# Antibody mutations at a helical surface of the Planctomycetaceae ryanodine receptor Ryr

The surface of Ryr covered by this antibody Fv was largely helical and acidic, with an exposed leucine among the charged side chains and a short loop alongside. All structures and binding effects described here were computed, and none was measured.

Target sequence: MKTYTPDPIDTSHIKLPTETLDLLEQLAANNHDVWARQRIQDGWTYGPKRDDDKKANPCLVPYNDLPESEKEYDRNTANEVLKAIVALGYRIEK

Starting Fv: VH: QVQLVQSGAEVKKPGASVKVSCKASGYTFTSFKINWMRQAPGQGLEWMGWIDAKDGETKYADKFQGRVTFTLDTSISTAYMELSRLRSDDTAVYYCARQTIIYGILLFWGQGTLVTVSS VL: DVVMTQSPLSLPVTLGQPASISCRSSQSLVKEGVHTALHWYLQKPGQSPQLLIYKVSDQSSGVPDRFSGSGSGTDFTLKISRVEAEDVGVYYCMQRTHDPLTFGQGTKLEIK

The two are predicted to dock like this:
Amino acid sequence: MKTYTPDPIDTSHIKLPTETLDLLEQLAANNHDVWARQRIQDGWTYGPKRDDDKKANPCLVPYNDLPESEKEYDRNTANEVLKAIVALGYRIEK
Amino acid sequence: QVQLVQSGAEVKKPGASVKVSCKASGYTFTSFKINWMRQAPGQGLEWMGWIDAKDGETKYADKFQGRVTFTLDTSISTAYMELSRLRSDDTAVYYCARQTIIYGILLFWGQGTLVTVSS
Amino acid sequence: DVVMTQSPLSLPVTLGQPASISCRSSQSLVKEGVHTALHWYLQKPGQSPQLLIYKVSDQSSGVPDRFSGSGSGTDFTLKISRVEAEDVGVYYCMQRTHDPLTFGQGTKLEIK
Repeated sequence: MKTYTPDPIDTSHIKLPTETLDLLEQLAANNHDVWARQRIQDGWTYGPKRDDDKKANPCLVPYNDLPESEKEYDRNTANEVLKAIVALGYRIEK
Repeated sequence: QVQLVQSGAEVKKPGASVKVSCKASGYTFTSFKINWMRQAPGQGLEWMGWIDAKDGETKYADKFQGRVTFTLDTSISTAYMELSRLRSDDTAVYYCARQTIIYGILLFWGQGTLVTVSS
Repeated sequence: DVVMTQSPLSLPVTLGQPASISCRSSQSLVKEGVHTALHWYLQKPGQSPQLLIYKVSDQSSGVPDRFSGSGSGTDFTLKISRVEAEDVGVYYCMQRTHDPLTFGQGTKLEIK
């Protein structure tokens, strides 16, 4: 039996400017729409409970209608992507 | 750099009106809300309301409803706060601040405008 | 409106010593269970307020590590592990979980 242990890039030393919060929300919403579009193309539809046999998922709604916990997941993912870009030696400038 | 620059200090008599400007730079003015606060001498911060630079939508704190008006001139990236029927307890420093899109953070503040109301 | 109550209102501190400021809300700042829009600001003498801590515990960029925030529900705390001369000013908590946004009364920190 194999056990998967995630090992993401260490971003603990990266501190982004606070103003990137505005960028993070845009990226979180975009990430959701990219995911949802692919799901819809694969035949998934909205359903109140996840059902893989029927291809139903409760998150197939506009980003703004997601529960805050789902939005925070997307925000945290986007934040770690931005931090990882910096940790890998790039700069983020507007 | 995001910067909010407010108009200079004003001295007014009771019953007059005052209009404070808040000129924004360093960002897309029409994408954010501008909040207005005031601070009486020796007192704490008090929220007066906001205006959404996207469409001019406003929200006023109940205490100021009917006396305060927020407006915009988007051609010069400027927000205005007008307070009418001034009385001595309106003496305060008035601040504008731009809020973040999420969490409602007042991240960037103007330098403040002292309005003194005295007879 | 949500009332934010700070304690103490006046906080004399010896340089190098820790300081702690309490902020209590009249109703819970938990909404959907994920985040709390409880923010801390410092207003230094003669200056506009500046953000220190957002979302209860997240430091704003440029804020020294000696500042930390904690709490949940209705009880929140700002801590300064070692007070320095530049920390003098008035500290405000602010909530934006509920409309309208509201500030605490402020805590004036002074070096004694």

Numbering runs sequentially along each chain. H: and L: mark the antibody's heavy and light chains, and target residues have no prefix.

At the start, CDR-H3 lay across E19, L21, D22 and E25, CDR-L2 met K15, P17 and T18, and CDR-L1 reached E68 and E72. Each candidate was made from the current lead, initially this Fv, and compared with it.

## 1. H:I105Y

H:I105Y was predicted to weaken binding greatly. The CDR-H3 isoleucine had only grazed L21, and the tyrosine variant could not be placed reliably on the target. A large ring may not have fitted there, and the mutation was dropped.

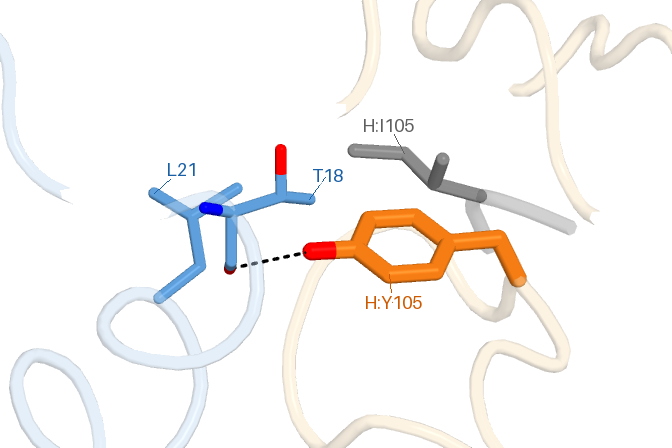
H:I105Y beside T18 and L21, with the old side chain gray, the new one orange and target residues blue. Dashes in these pictures mark polar contacts in a single prediction; only those that persist from model to model count as bonds in the text.

## 2. L:Q59Y/L:S61K

With L:Q59Y/L:S61K, predicted affinity decreased sharply. In CDR-L2, L:Q59 had hydrogen-bonded to K15, while L:S61 had rested against P17 and formed hydrogen bonds with T18. No dependable binding arrangement emerged. The larger side chains may have disrupted this close fit, though their effects could not be separated.

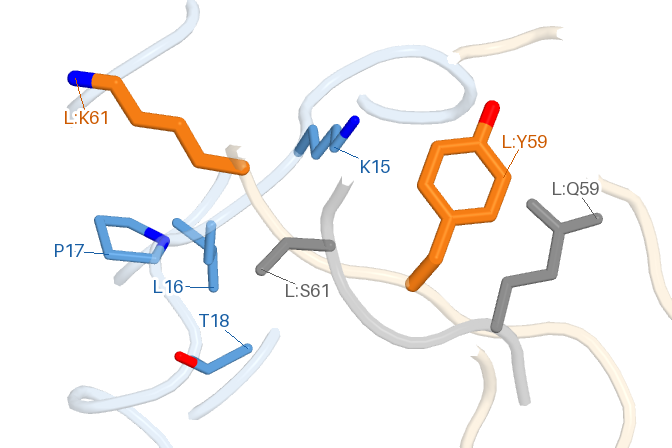
L:Q59Y/L:S61K with K15, L16, P17 and T18.

## 3. H:I102L/L:H35D

Predicted binding was essentially unchanged by H:I102L/L:H35D. The CDR-H3 leucine still touched E25 and R75 but not L21. In CDR-L1, histidine packing against E72 gave way to a nearby like charge. Elsewhere, L:V34 lost E68 and the H:G26 backbone gained a hydrogen bond to K94. These changes may have offset one another, and the pair was not kept.

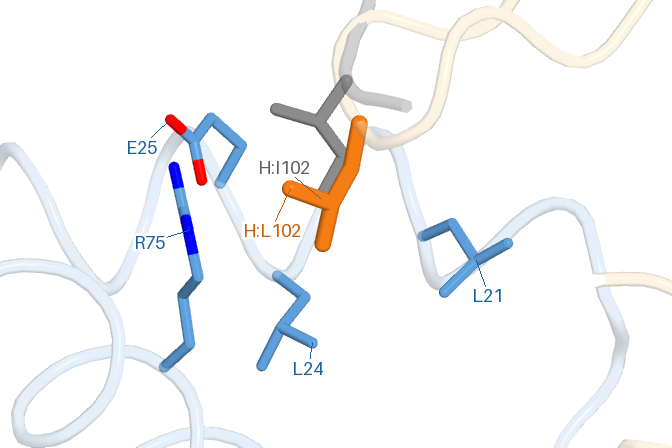
H:I102L with L21, L24, E25 and R75.

## 4. L:S61L

The predicted effect of L:S61L was negative. Leucine removed the hydroxyl from a residue hydrogen-bonded to T18, and the antibody's placement became uncertain. This single mutation suggested that the space beside P17 and T18 suited a small, polar side chain.

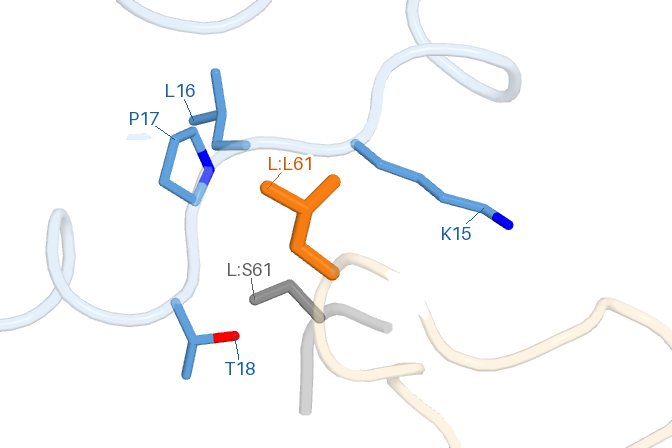
L:S61L beside K15, L16, P17 and T18.

## 5. L:K55Q

L:K55Q left predicted affinity about the same. The CDR-L2 lysine's salt bridge to E72 disappeared, and glutamine found no lasting partner. L:H35 gained a hydrogen bond to E72, perhaps compensating. The starting Fv remained the current lead.

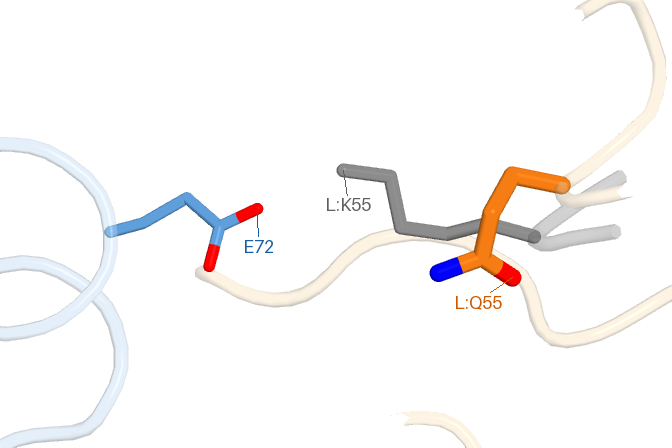
L:K55Q and target E72.

## 6. L:V34H

The predicted effect of L:V34H was neutral. Valine in CDR-L1 had touched E68 and E72, whereas histidine touched only E68. L:H35 gained a hydrogen bond to E72, and H:I102 lost contact with L21. The exchange appeared roughly even, and valine was retained.

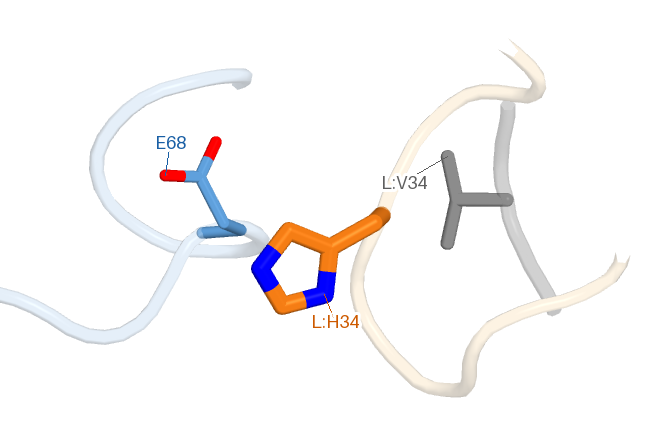
L:V34H near E68, with the old binder superimposed on the new pose.

## 7. H:I102N/L:A37L

Predicted affinity increased with H:I102N/L:A37L, which became the current lead. Isoleucine had packed against L21, E25 and R75; asparagine lay against E25 and hydrogen-bonded to it, a natural pairing of amide and carboxylate. Neither alanine nor leucine at L:37, in CDR-L1, made a persistent target contact.

Elsewhere, H:I101 reached Q26, and new hydrogen bonds joined L:H35 to E72 and the L:Q59 backbone to K15. The loops may have settled differently, but this candidate alone could not show which mutation was responsible.

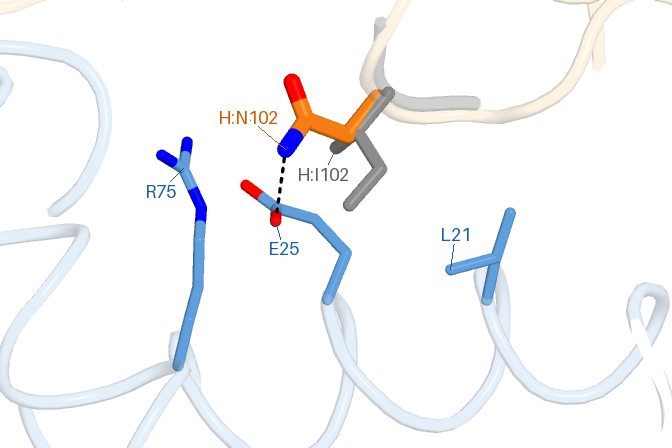
H:I102N among L21, E25 and R75.

## 8. L:Q59R

After L:Q59R, predicted binding was effectively unchanged. The side-chain hydrogen bond to K15 was lost while the backbone one survived, suggesting that the glutamine amide contributed little. The mutation was not carried forward.

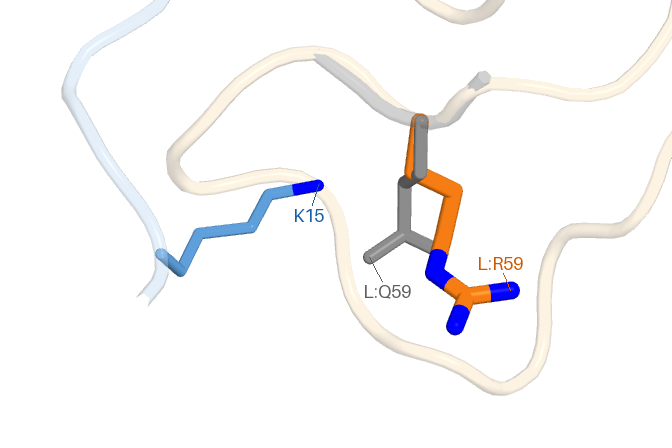
L:Q59R next to K15.

## 9. H:N102L

H:N102L made no appreciable difference to predicted affinity, so asparagine stayed. Leucine traded the E25 hydrogen bond for packing across L24, E25 and R75. The L:S60 backbone also gained a hydrogen bond to K15, while L:V34 lost E68. This tolerance hinted that L:A37L had contributed to the gain in candidate 7, perhaps by supporting the loops.

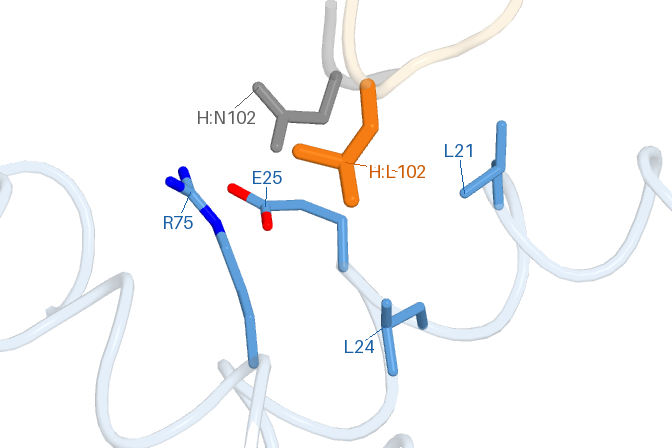
H:N102L with L21, L24, E25 and R75.

## 10. H:Y103L

H:Y103L was predicted to strengthen binding and joined the current lead. The CDR-H3 tyrosine's initial hydrogen bond to E72 was already absent, leaving its packing against L21, which leucine preserved. An aliphatic side chain may have fitted this hydrophobic spot better, although the contacts did not reveal why.

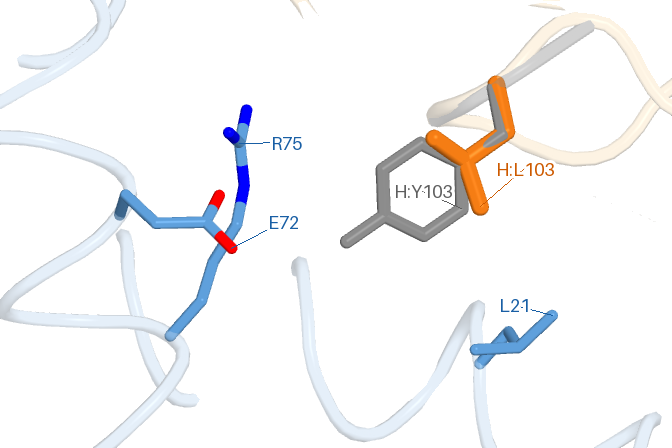
H:Y103L with L21, E72 and R75.

## 11. H:I101N/H:F108W

Predicted binding was greatly reduced by H:I101N/H:F108W, both in CDR-H3. H:I101 had packed along D22, E25 and Q26, with its backbone hydrogen-bonded to D22; asparagine merely brushed D22 and E25. Tryptophan maintained phenylalanine's contact with E19. The lost contacts pointed toward H:101, but a cost from the larger ring could not be excluded.

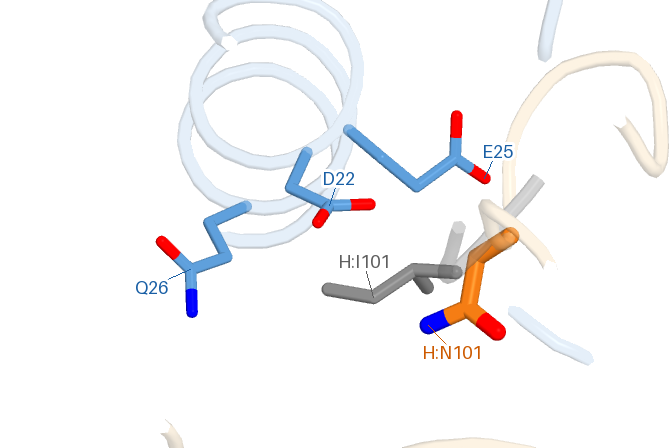
H:I101N facing D22, E25 and Q26.

## 12. L:S60T

L:S60T had a strongly negative predicted effect. The CDR-L2 serine had hydrogen-bonded to T18, and the variant yielded no trustworthy bound structure. Since threonine also carries a hydroxyl, crowding by its extra methyl group was a plausible cause.

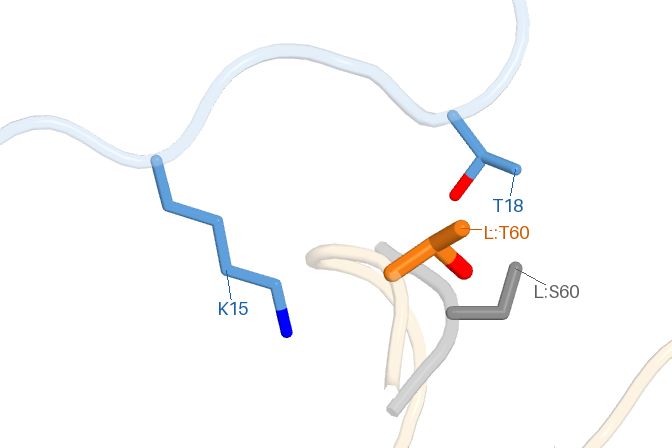
L:S60T near K15 and T18, with the variant superimposed on the earlier design's pose.

## 13. H:I101L

Predicted binding was improved by H:I101L, and this candidate became the current lead. Leucine preserved both the backbone hydrogen bond to D22 and the packing along D22, E25 and Q26. The unchanged partners left the gain unexplained, though different branching may have fitted their methylene groups more closely.

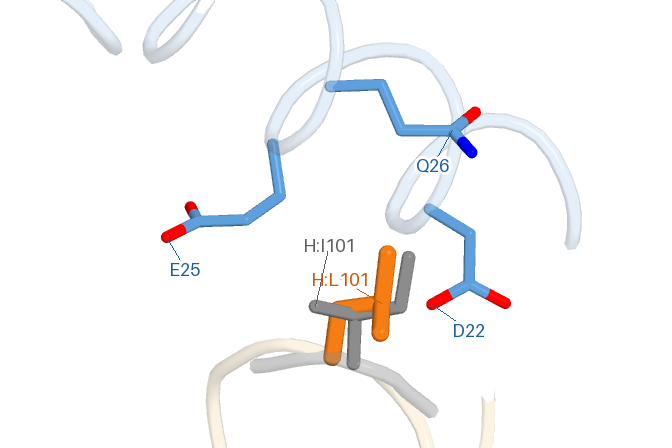
H:I101L facing D22, E25 and Q26.

## 14. H:L101E/H:I105L

Predicted affinity decreased steeply with H:L101E/H:I105L. Glutamate kept the backbone bond to D22 but packed only against E25, while H:L105 skimmed T18 and L21. H:T100 and H:N102 gained contact with L21 as L:Y54 lost it, and the current lead's hydrogen bonds from H:G26 to K94 and H:N102 to R75 disappeared. Repulsion from D22 and E25 was a likely cause, although neither mutation was tested alone.

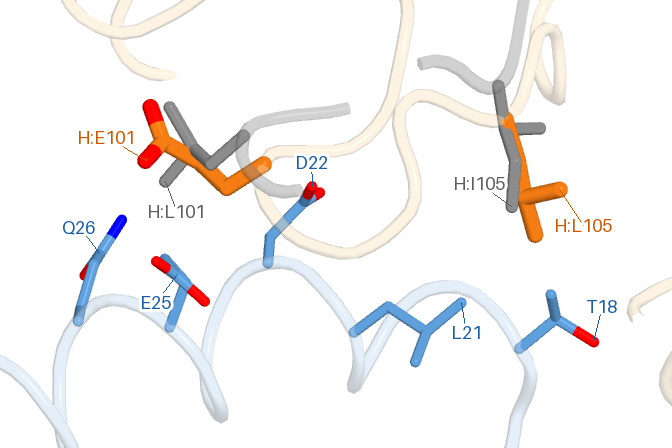
H:L101E/H:I105L with T18, L21, D22, E25 and Q26.

## 15. H:L103R

H:L103R was predicted to weaken binding severely. Arginine formed a salt bridge with E72, but gave up L21 and lay against the similarly charged R75, which lost its hydrogen bond to H:N102. The new ion pair apparently could not repay those costs.

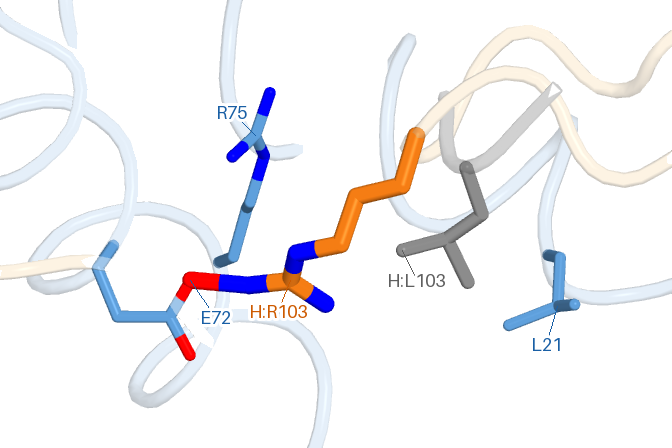
H:L103R among L21, E72 and R75.

## 16. H:Y27F/H:R98S

With H:Y27F/H:R98S, predicted binding was reduced. Either ring at H:27, in CDR-H1, made only glancing contact with K94, while serine at the base of CDR-H3 abolished the salt bridge to D22. That loss seemed the likelier cause, but the paired mutations did not isolate it.

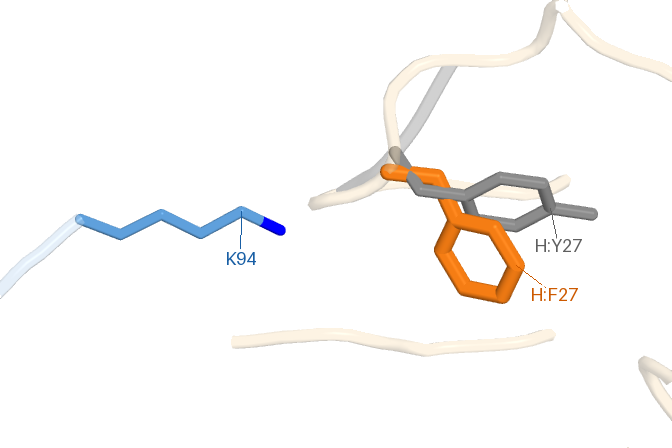
H:Y27F near K94.

## The final design and the target's preferences

Candidate 13 was the best overall, carrying H:I101L/H:I102N/H:Y103L/L:A37L. Its predicted binding was greatly improved over the start, with moderate confidence in the modelled interface.

Final Fv: VH: QVQLVQSGAEVKKPGASVKVSCKASGYTFTSFKINWMRQAPGQGLEWMGWIDAKDGETKYADKFQGRVTFTLDTSISTAYMELSRLRSDDTAVYYCARQTLNLGILLFWGQGTLVTVSS VL: DVVMTQSPLSLPVTLGQPASISCRSSQSLVKEGVHTLLHWYLQKPGQSPQLLIYKVSDQSSGVPDRFSGSGSGTDFTLKISRVEAEDVGVYYCMQRTHDPLTFGQGTKLEIK

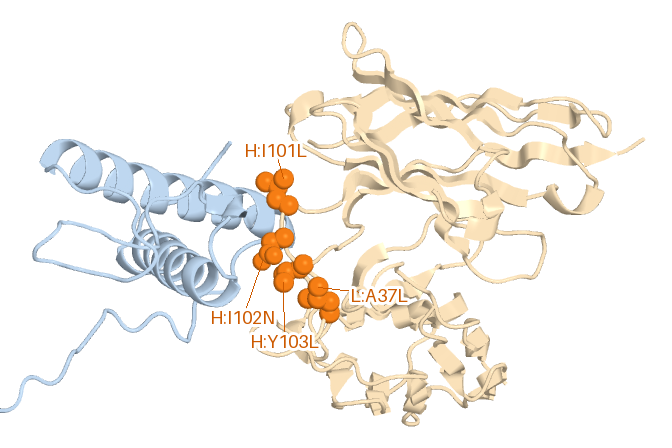
The final complex, with the target pale blue, the binder pale orange and side chains that differ from the start as orange spheres.

In CDR-H3, the predictions favored leucine at H:101 against D22, E25 and Q26, leucine at H:103 against L21, and probably arginine at H:98 to pair with D22. In CDR-L2, they favored small serines at L:60 and L:61, hydrogen-bonded to T18. L:L37 may have helped indirectly. There was more freedom at H:102, which accepted asparagine or leucine, and at L:34, L:55 and L:59, which each tolerated a substitution.

The predictions argued against added bulk at L:60 or L:61, tyrosine at H:105, arginine at H:103 and, from paired mutations only, polar or acidic side chains at H:101. Despite the surface's many charges, they favored aliphatic packing along the helix, anchored by a salt bridge and closely fitted hydrogen bonds.